# A nanobody against an RraB domain protein from Sphingobacteriaceae

An aspartate on a loop of the target, within reach of both CDR1 and CDR2 of the starting nanobody, was the landmark of this site. The target was a Regulator of ribonuclease activity B (RraB) domain-containing protein from Sphingobacteriaceae, and the binder was a VHH of 116 residues. All structures and changes in binding described here were predicted, not measured.

Target sequence: MANNSNTFFTTDLYNSEIHLEINEDILDNIYADGIKSEEKLPIEFVFITDNEQKAILFKNSLLLQFPTYSKIAAEKSDDLWDIQGITHPIEMSLNEINNWNQIMWDFGYQYDCQLDGWQVGT

Starting nanobody: QLQLVESGGGLVQAGGSMRLSCAASGSISNYRMGWHRQAPGKQRELVAAIRGGSTDYDDSVKGRFTISRDNTKNTVYLQMNSLKVEDTAVYYCARFPGKGFPANYWGQGTQVTVSS

Structure prediction before any mutation:
């Protein structure tokens, strides 16, 4: 990241908006539904960016770098572009979720795409 | 940590108007922001949402409520006109991702009471 020309997911946002501390609260809600921290579940995720070319490039890059992920799709929404997908099963522990969150945050930053949210399905 | 603080609620007569504000302690520019409400004995429901220039409304408030934002103040507004008794609820400001994803952040809520 020595030279970054991002115009949407800027360096200021990258440095200030990951908010890993929220993941403990998200996981507490998941555990309250009966899921144990050692369980492995697919994560549903969504990234955003501001134009089609970035979204398509990022979708293709996800397909190449994360071949075990599924349902990777890009679509226009609310004058932005959403890039959604589903991971292979990942452990529902705080450490593994924070690690995954950081990896995705950093990967999106390379493509001017911001990780916007995640959840697990039922 | 991002904080959302609602204001502007209170008591209003049916047919009246009220404007709610939600001040964020951090950036709201790239995010979907919305207002939810929870009436007594009911589940919390989305009332209005805004991301960029796009807005979306629950059918029960279309034409009466307007969501807007001021990115320079990191503030979201809900203008509520032609209020009805059934609009009585606690109104919550939220930041949330795309459709089907839960809100990341919630405010504490502000009470709106519409009297007949």
């Amino acid at each position: 990241m020595a030279n970054n020309s991002n115009t949407f997911f800027t360096t200021d946002l990258y440095n200030s908006e990951i908010h890993l501390e929220i993941n403990e609260d998200i996981l507490d809600n998941i555990y309250a539904d009966g899921i144990k921290s050692e369980e492995k579940l697919p994560i549903e995720f969504v990234f955003i960016t501001d134009n089609e070319q970035k979204a398509i490039l990022f979708k293709n890059s996800l397909l190449l770098q994360f071949p075990t992920y599924s349902k990777i799709a890009a679509e226009k929404s609310d004058d932005l572009w959403d890039i959604q997908g589903i991971t292979h099963p990942i452990e529902m522990s705080l450490n593994e979720i924070n690690n995954w969150n950081q990896i995705m945050w950093d990967f999106g930053y390379q493509y001017d795409c911001q990780l916007d949210g995640w959840q697990v399905g039922t | 940590q991002l904080q959302l603080v609602e204001s502007g609620g209170g008591l209003v007569q049916a047919g009246g108007s009220m404007r709610l504000s939600c001040a964020a302690s951090g950036s709201i520019s790239n995010y979907r922001m919305g207002w939810h409400r929870q009436a007594p004995g009911k589940q919390r429901e989305l009332v209005a949402a805004i991301r960029g220039g796009s807005t979306d409304y629950d059918d029960s408030v279309k034409g009466r409520f307007t969501i807007s934002r001021d990115n320079t103040k990191n503030t979201v507004y809900l203008q509520m006109n032609s209020l009805k008794v059934e609009d009585t609820a606690v109104y919550y400001c939220a930041r949330f991702p795309g459709k089907g994803f839960p809100a990341n952040y919630w405010g504490q809520g502000t009470q709106v009471t519409v009297s007949s």

Numbering runs sequentially along each chain and follows no antibody scheme. That aspartate was target Asp78, and the rest of the site extended over neighbouring strands, loops and helices. Each trial made a change to the binder and was compared with the baseline, meaning the best design up to that point.

## Trial 1: proline in place of Gly98

The predicted verdict on proline in place of Gly98 was a badly impaired binder. This CDR3 glycine had only grazed target Val46 and Asp116, and the variant could not be placed reliably on the target. Proline restricts the backbone and may have disturbed the loop in this sequence, but the contacts offered no explanation.

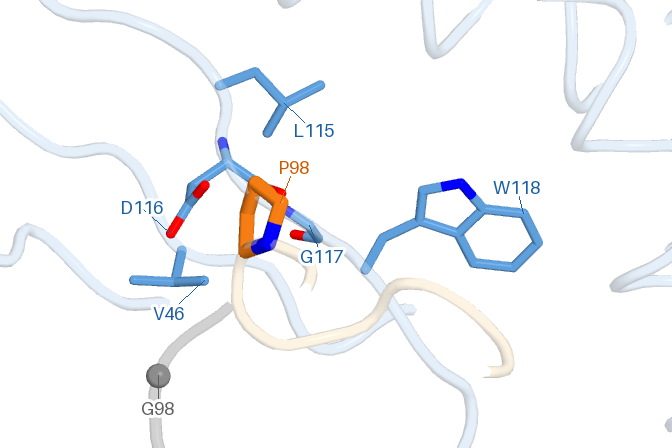
Proline (orange) in place of Gly98 (gray), laid onto the earlier pose, with target residues including Val46, Asp116 and Trp118 in blue. Only one of the repeated predictions is pictured each time, with dashes for its possible hydrogen bonds; only those that persist from model to model count as bonds in the text.

## Trial 2: aspartate in place of Arg32

Aspartate in place of Arg32 was predicted to make a far looser binder than the baseline. Arg32, in CDR1, had formed a salt bridge with target Asp78, and no dependable complex emerged after the change. Reversing the charge probably turned attraction into repulsion.

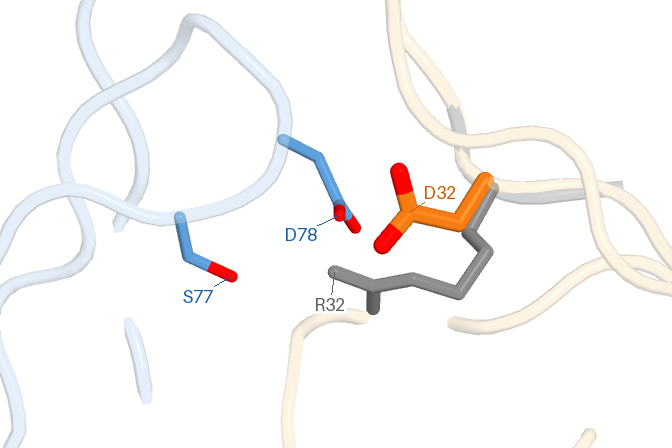
Aspartate in place of Arg32, laid onto the earlier pose beside target Ser77 and Asp78.

## Trial 3: tyrosine in place of Arg51

Much weaker binding was computed for tyrosine in place of Arg51. From CDR2, the arginine had formed salt bridges with target Asp78, Asp82 and Asp116, hydrogen-bonded to the backbone of Ser77, and rested against Asp78 and Leu80. The variant had no convincing binding mode, presumably because a neutral ring could not balance those clustered acids.

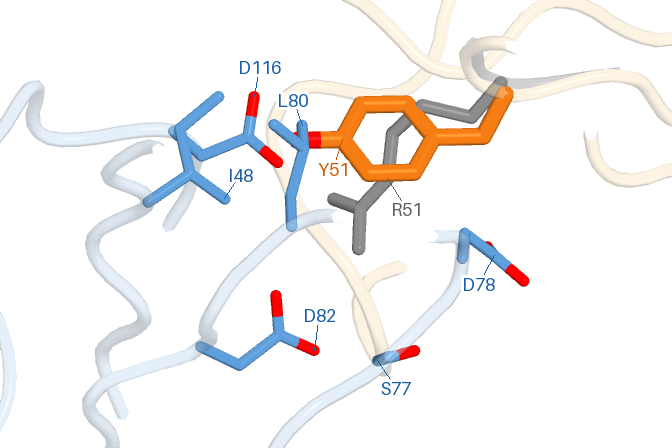
Tyrosine in place of Arg51, laid onto the earlier pose among target Asp78, Leu80, Asp82 and Asp116.

## Trial 4: asparagine in place of Arg51

In the modelled complex, asparagine in place of Arg51 was a strongly affinity-reducing change. The binder's position again became uncertain. Asparagine can donate hydrogen bonds, but it is short and uncharged, so polarity alone seemed a poor substitute for the arginine's salt bridges.

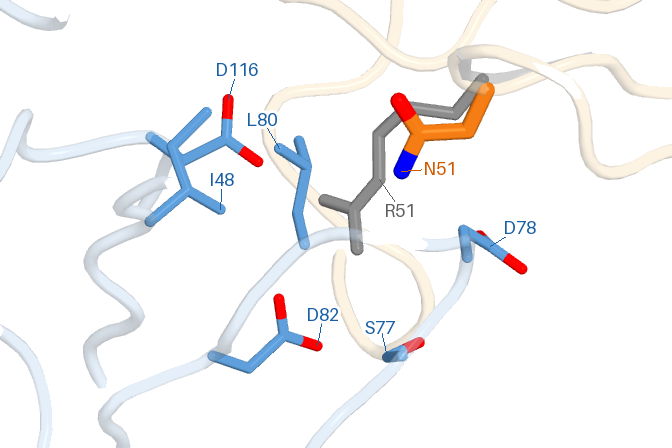
Asparagine in place of Arg51, laid onto the earlier pose near target Ser77, Asp78, Asp82 and Asp116.

## Trial 5: tyrosine in place of Gly98

The variant with tyrosine in place of Gly98 was predicted to bind less tightly than the baseline. Where glycine had made little contact, tyrosine lay against target Val46 and Asp82, and its backbone hydrogen-bonded to Asp116. However, binder Arg32 lost its salt bridge to target Asp78, and binder Gly100 its backbone hydrogen bond to target Gln119. Making room for the ring may have cost more than it returned.

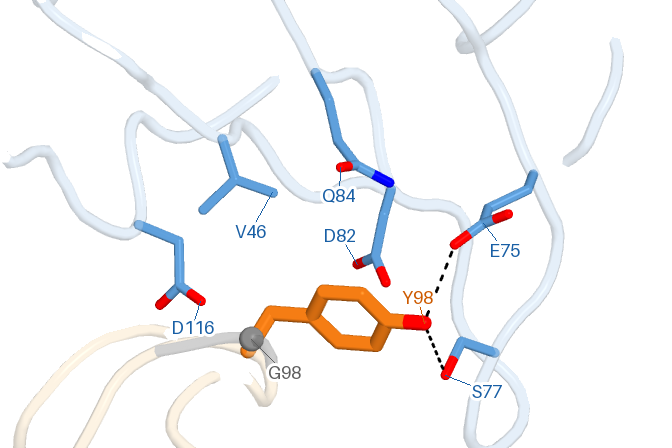
Tyrosine in place of Gly98, with target Val46, Asp82 and Asp116.

## Trial 6: lysine in place of Arg51

Modelling suggested that, with lysine in place of Arg51, the binder lost much of its affinity. Although the charge was preserved, no trustworthy arrangement was found. Lysine's amine probably could not engage the target's aspartates and Ser77 backbone together, as the broad guanidinium group had.

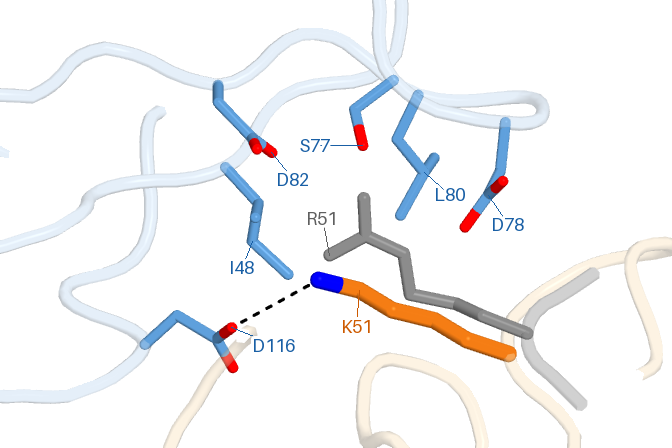
Lysine in place of Arg51, with target Ser77, Asp78, Asp82 and Asp116.

## Trial 7: isoleucine in place of Asn30

For isoleucine in place of Asn30, the computed verdict was a greatly improved binder. The CDR1 asparagine had touched target Phe8 and hydrogen-bonded to its backbone and to Gln114. Isoleucine gave up those bonds and nestled against target Phe8, Leu13 and Ile48, while binder Tyr31 gained contact with target Glu17. Covering this hydrophobic patch was apparently worth more than the polar bonds, and the variant became the baseline.

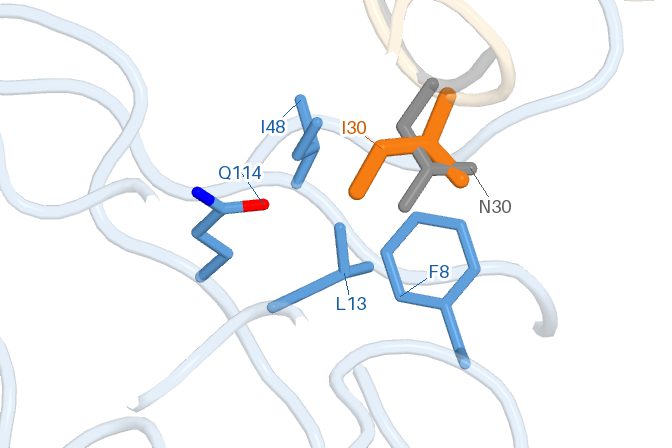
Isoleucine in place of Asn30, with target Phe8, Leu13, Ile48 and Gln114.

## Trial 8: tyrosine in place of Arg51, with Ile30 present

Tyrosine in place of Arg51 was expected to leave the binder far looser than the new baseline. Here the arginine had hydrogen-bonded to target Ser77, leaned on Asp78 and Leu80, and paired with Asp78 and Asp82. The tyrosine variant again lacked a credible placement, so the added CDR1 packing did not appear to compensate.

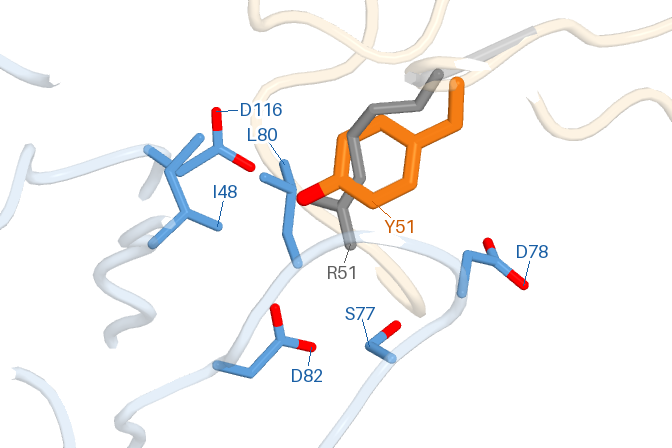
Tyrosine in place of Arg51, with target Ser77, Asp78, Leu80 and Asp82.

## Trial 9: tryptophan in place of Tyr105

Essentially unaltered binding was computed for tryptophan in place of Tyr105. Either ring at this CDR3 position sat against target His19 and Ile22. The larger one found no new partner, and the baseline kept its tyrosine.

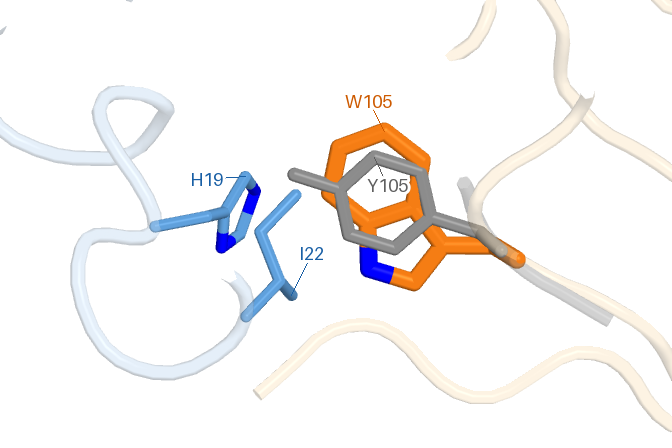
Tryptophan in place of Tyr105, with target His19 and Ile22.

## Trial 10: arginine in place of Pro97

Arginine in place of Pro97 was a change that sharply reduced predicted affinity. The CDR3 proline had fitted against target Asp116 and Gly117, whereas the variant could not be positioned with any certainty. Despite the nearby acids, this spot may have been too confined for arginine, or the loop may have depended on proline's rigidity.

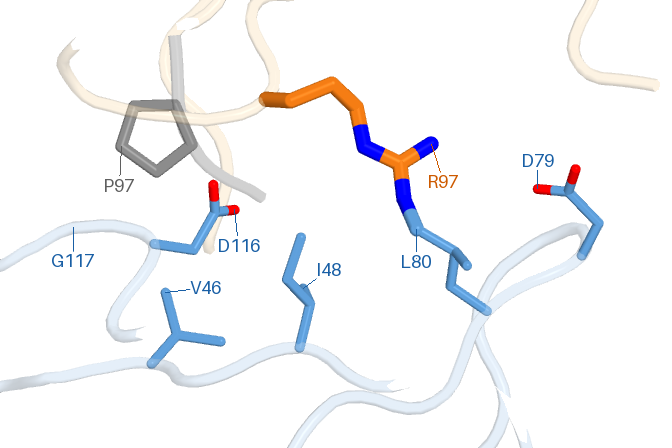
Arginine in place of Pro97, with target Val46, Ile48, Asp116 and Gly117.

## Trial 11: proline in place of Gly98, with Ile30 present

With proline in place of Gly98, the nanobody was predicted to bind more tightly than the baseline. Glycine had merely brushed target Val46, Asp82 and Asp116; proline pressed against them and also reached Ile48. Pro98 was carried forward with Ile30.

The same change had fared very badly in the first trial, and the only difference in sequence was at binder position 30. Ile30, which also touched target Ile48, may have settled the binder in a way that let proline fit.

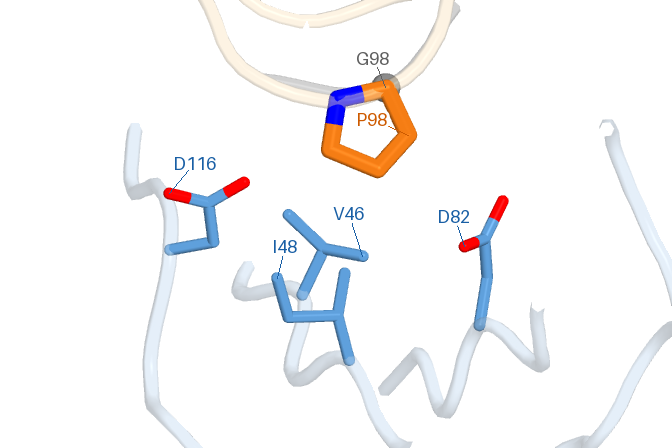
Proline in place of Gly98, with target Val46, Ile48, Asp82 and Asp116.

## Trial 12: histidine in place of Phe101

Modelling indicated a large loss of affinity with histidine in place of Phe101. This CDR3 phenylalanine had spanned the target's strands, touching Glu44, Phe45 and Val46 along with Gly117, Trp118 and Gln119. Histidine yielded no well-defined complex, probably because its smaller, more polar ring covered that surface poorly.

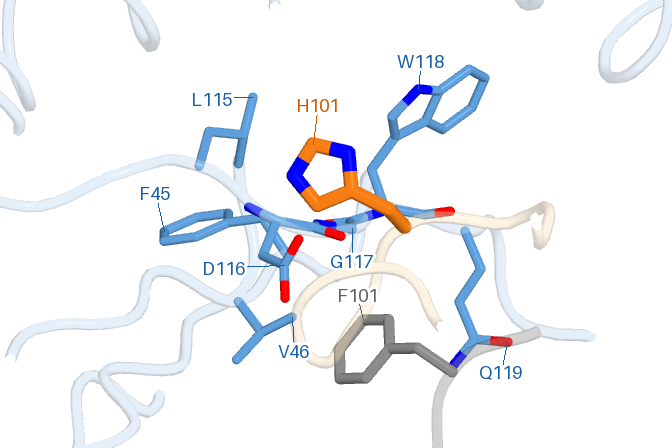
Histidine in place of Phe101, laid onto the earlier pose against target Phe45, Val46, Gly117, Trp118 and Gln119.

## Trial 13: phenylalanine in place of Asn104

The predicted verdict on phenylalanine in place of Asn104 was an improved binder. The CDR3 asparagine had met the target's helical Ile22 and Ile26. Phenylalanine kept both and added Trp118, plausibly a better match for such nonpolar neighbours. Elsewhere, binder Lys99 gained a salt bridge with target Asp82 and contact with Gln84, while hydrogen bonds from binder Arg51 to target Ser77 and from the binder's Gly53 backbone to target Asp79 were lost. Phe104 joined Ile30 and Pro98 in the baseline.

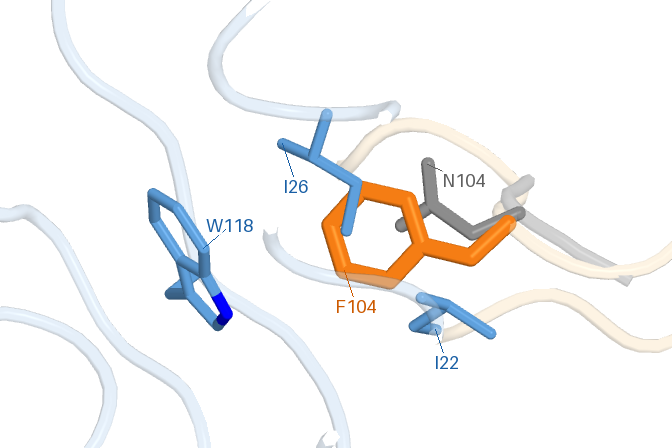
Phenylalanine in place of Asn104, with target Ile22, Ile26 and Trp118.

## Trial 14: asparagine in place of Ile30

Asparagine in place of Ile30 was predicted to give a looser binder. This reversion restored the hydrogen bond to the target's Phe8 backbone but let go of Leu13 and Ile48. Binder Lys99 also lost its salt bridges with target Glu75 and Asp82, although binder Gly100 regained its backbone bond to target Gln119. Hydrophobic contact again seemed the better use of this position, and Ile30 stayed.

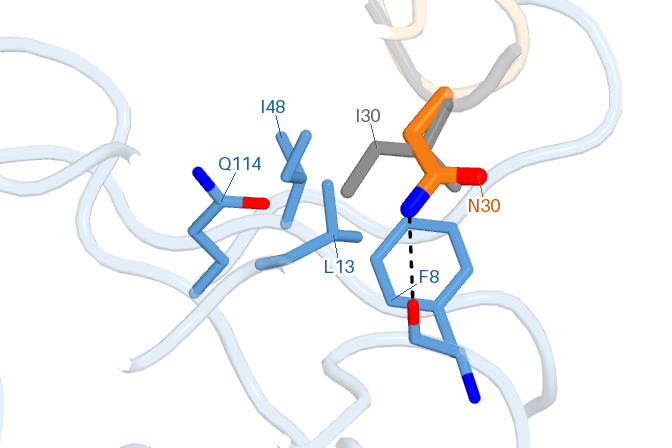
Asparagine in place of Ile30, with target Phe8, Leu13, Ile48 and Gln114.

## Trial 15: asparagine in place of Ser54

Computed binding was about the same with asparagine in place of Ser54. Both small polar residues at this CDR2 position simply rested against target Asp78, and serine was retained.

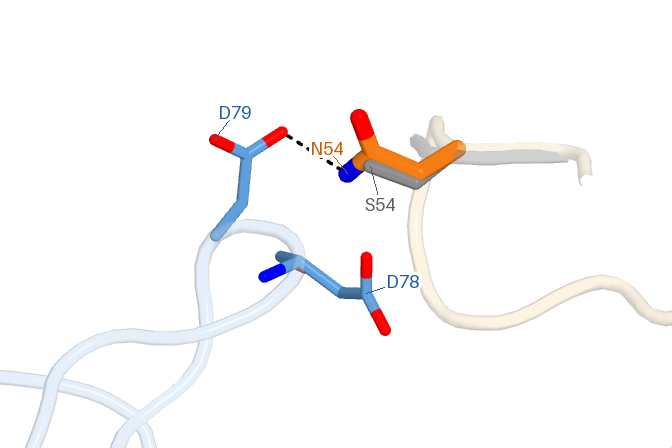
Asparagine in place of Ser54, with target Asp78 and Asp79.

## Trial 16: tyrosine in place of Ile30

Tyrosine in place of Ile30 was, in the model, a severely affinity-reducing change. Tyrosine kept contact with target Phe8 but not with Leu13 or Ile48. Binder Arg51 lost its bond to the target's Ser77 backbone, and binder Lys99 its salt bridge with target Glu75. New contacts from binder Tyr31, Ser54 and Gly100 did not make up the difference. The patch appeared to suit a compact aliphatic group better than a long, flat ring with a polar tip.

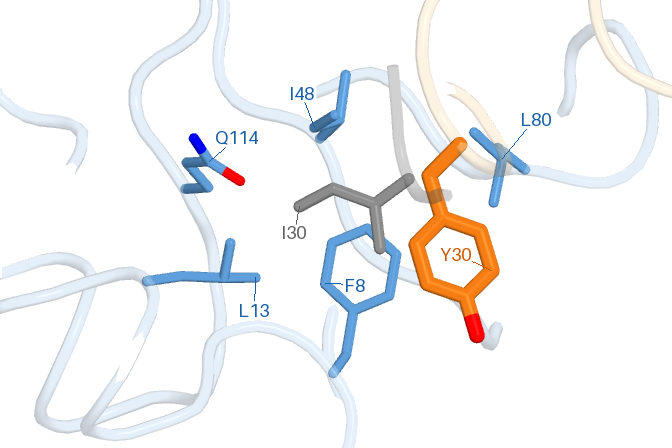
Tyrosine in place of Ile30, with target Phe8, Leu13, Ile48 and Leu80.

## Trial 17: threonine in place of Gly52

The variant with threonine in place of Gly52 was predicted to bind far less tightly than the baseline. This CDR2 glycine had scarcely reached target Asp78, and the variant found no reliable fit. So slight a contact did not explain the loss, though a branched side chain might have crowded or distorted the loop carrying binder Arg51.

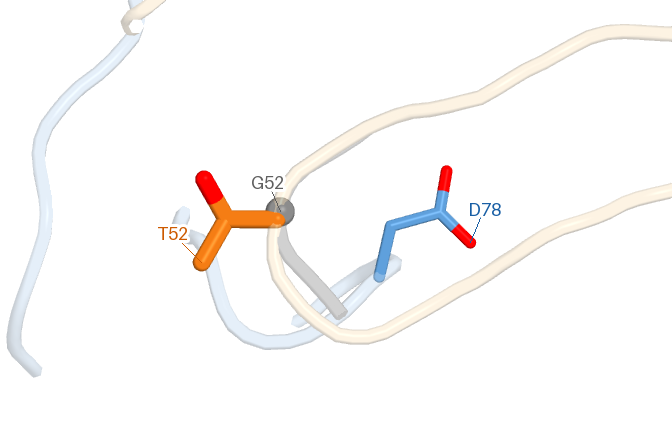
Threonine in place of Gly52, with target Asp78.

## The resulting design

The best design was that of trial 13, with isoleucine in place of Asn30, proline in place of Gly98 and phenylalanine in place of Asn104. It was predicted to bind far better than the starting nanobody, and its interface was modelled with confidence.

Final nanobody: QLQLVESGGGLVQAGGSMRLSCAASGSISIYRMGWHRQAPGKQRELVAAIRGGSTDYDDSVKGRFTISRDNTKNTVYLQMNSLKVEDTAVYYCARFPPKGFPAFYWGQGTQVTVSS

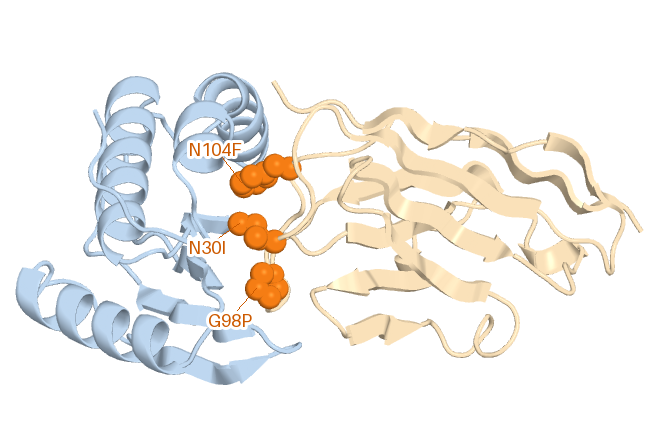
The whole final complex, with the target in pale blue, the binder in pale orange and the side chains that differ from the start as orange spheres.

## What this target wants from a binder

The predictions favored positive charge facing the target's acids. Binder Arg51 engaged target Asp78 and Asp82, and neither lysine, asparagine nor tyrosine could stand in for it. Binder Lys99 paired with target Glu75 and Asp82, and binder Arg95 with target Glu17, although neither position was varied.

They also favored well-fitted nonpolar side chains: isoleucine at binder position 30 for target Phe8, Leu13 and Ile48, phenylalanine at 101 across the target's strands, and phenylalanine at 104 for target Ile22, Ile26 and Trp118. Proline suited binder position 97, and suited 98 only once Ile30 was present, so a rejected change can deserve another look after the interface has altered. Binder positions 54 and 105 each accepted a conservative replacement without benefit.

In the binder, the predictions argued against an acid at 32, asparagine or tyrosine at 30, histidine at 101, and the bulk of threonine at 52, arginine at 97 or tyrosine at 98.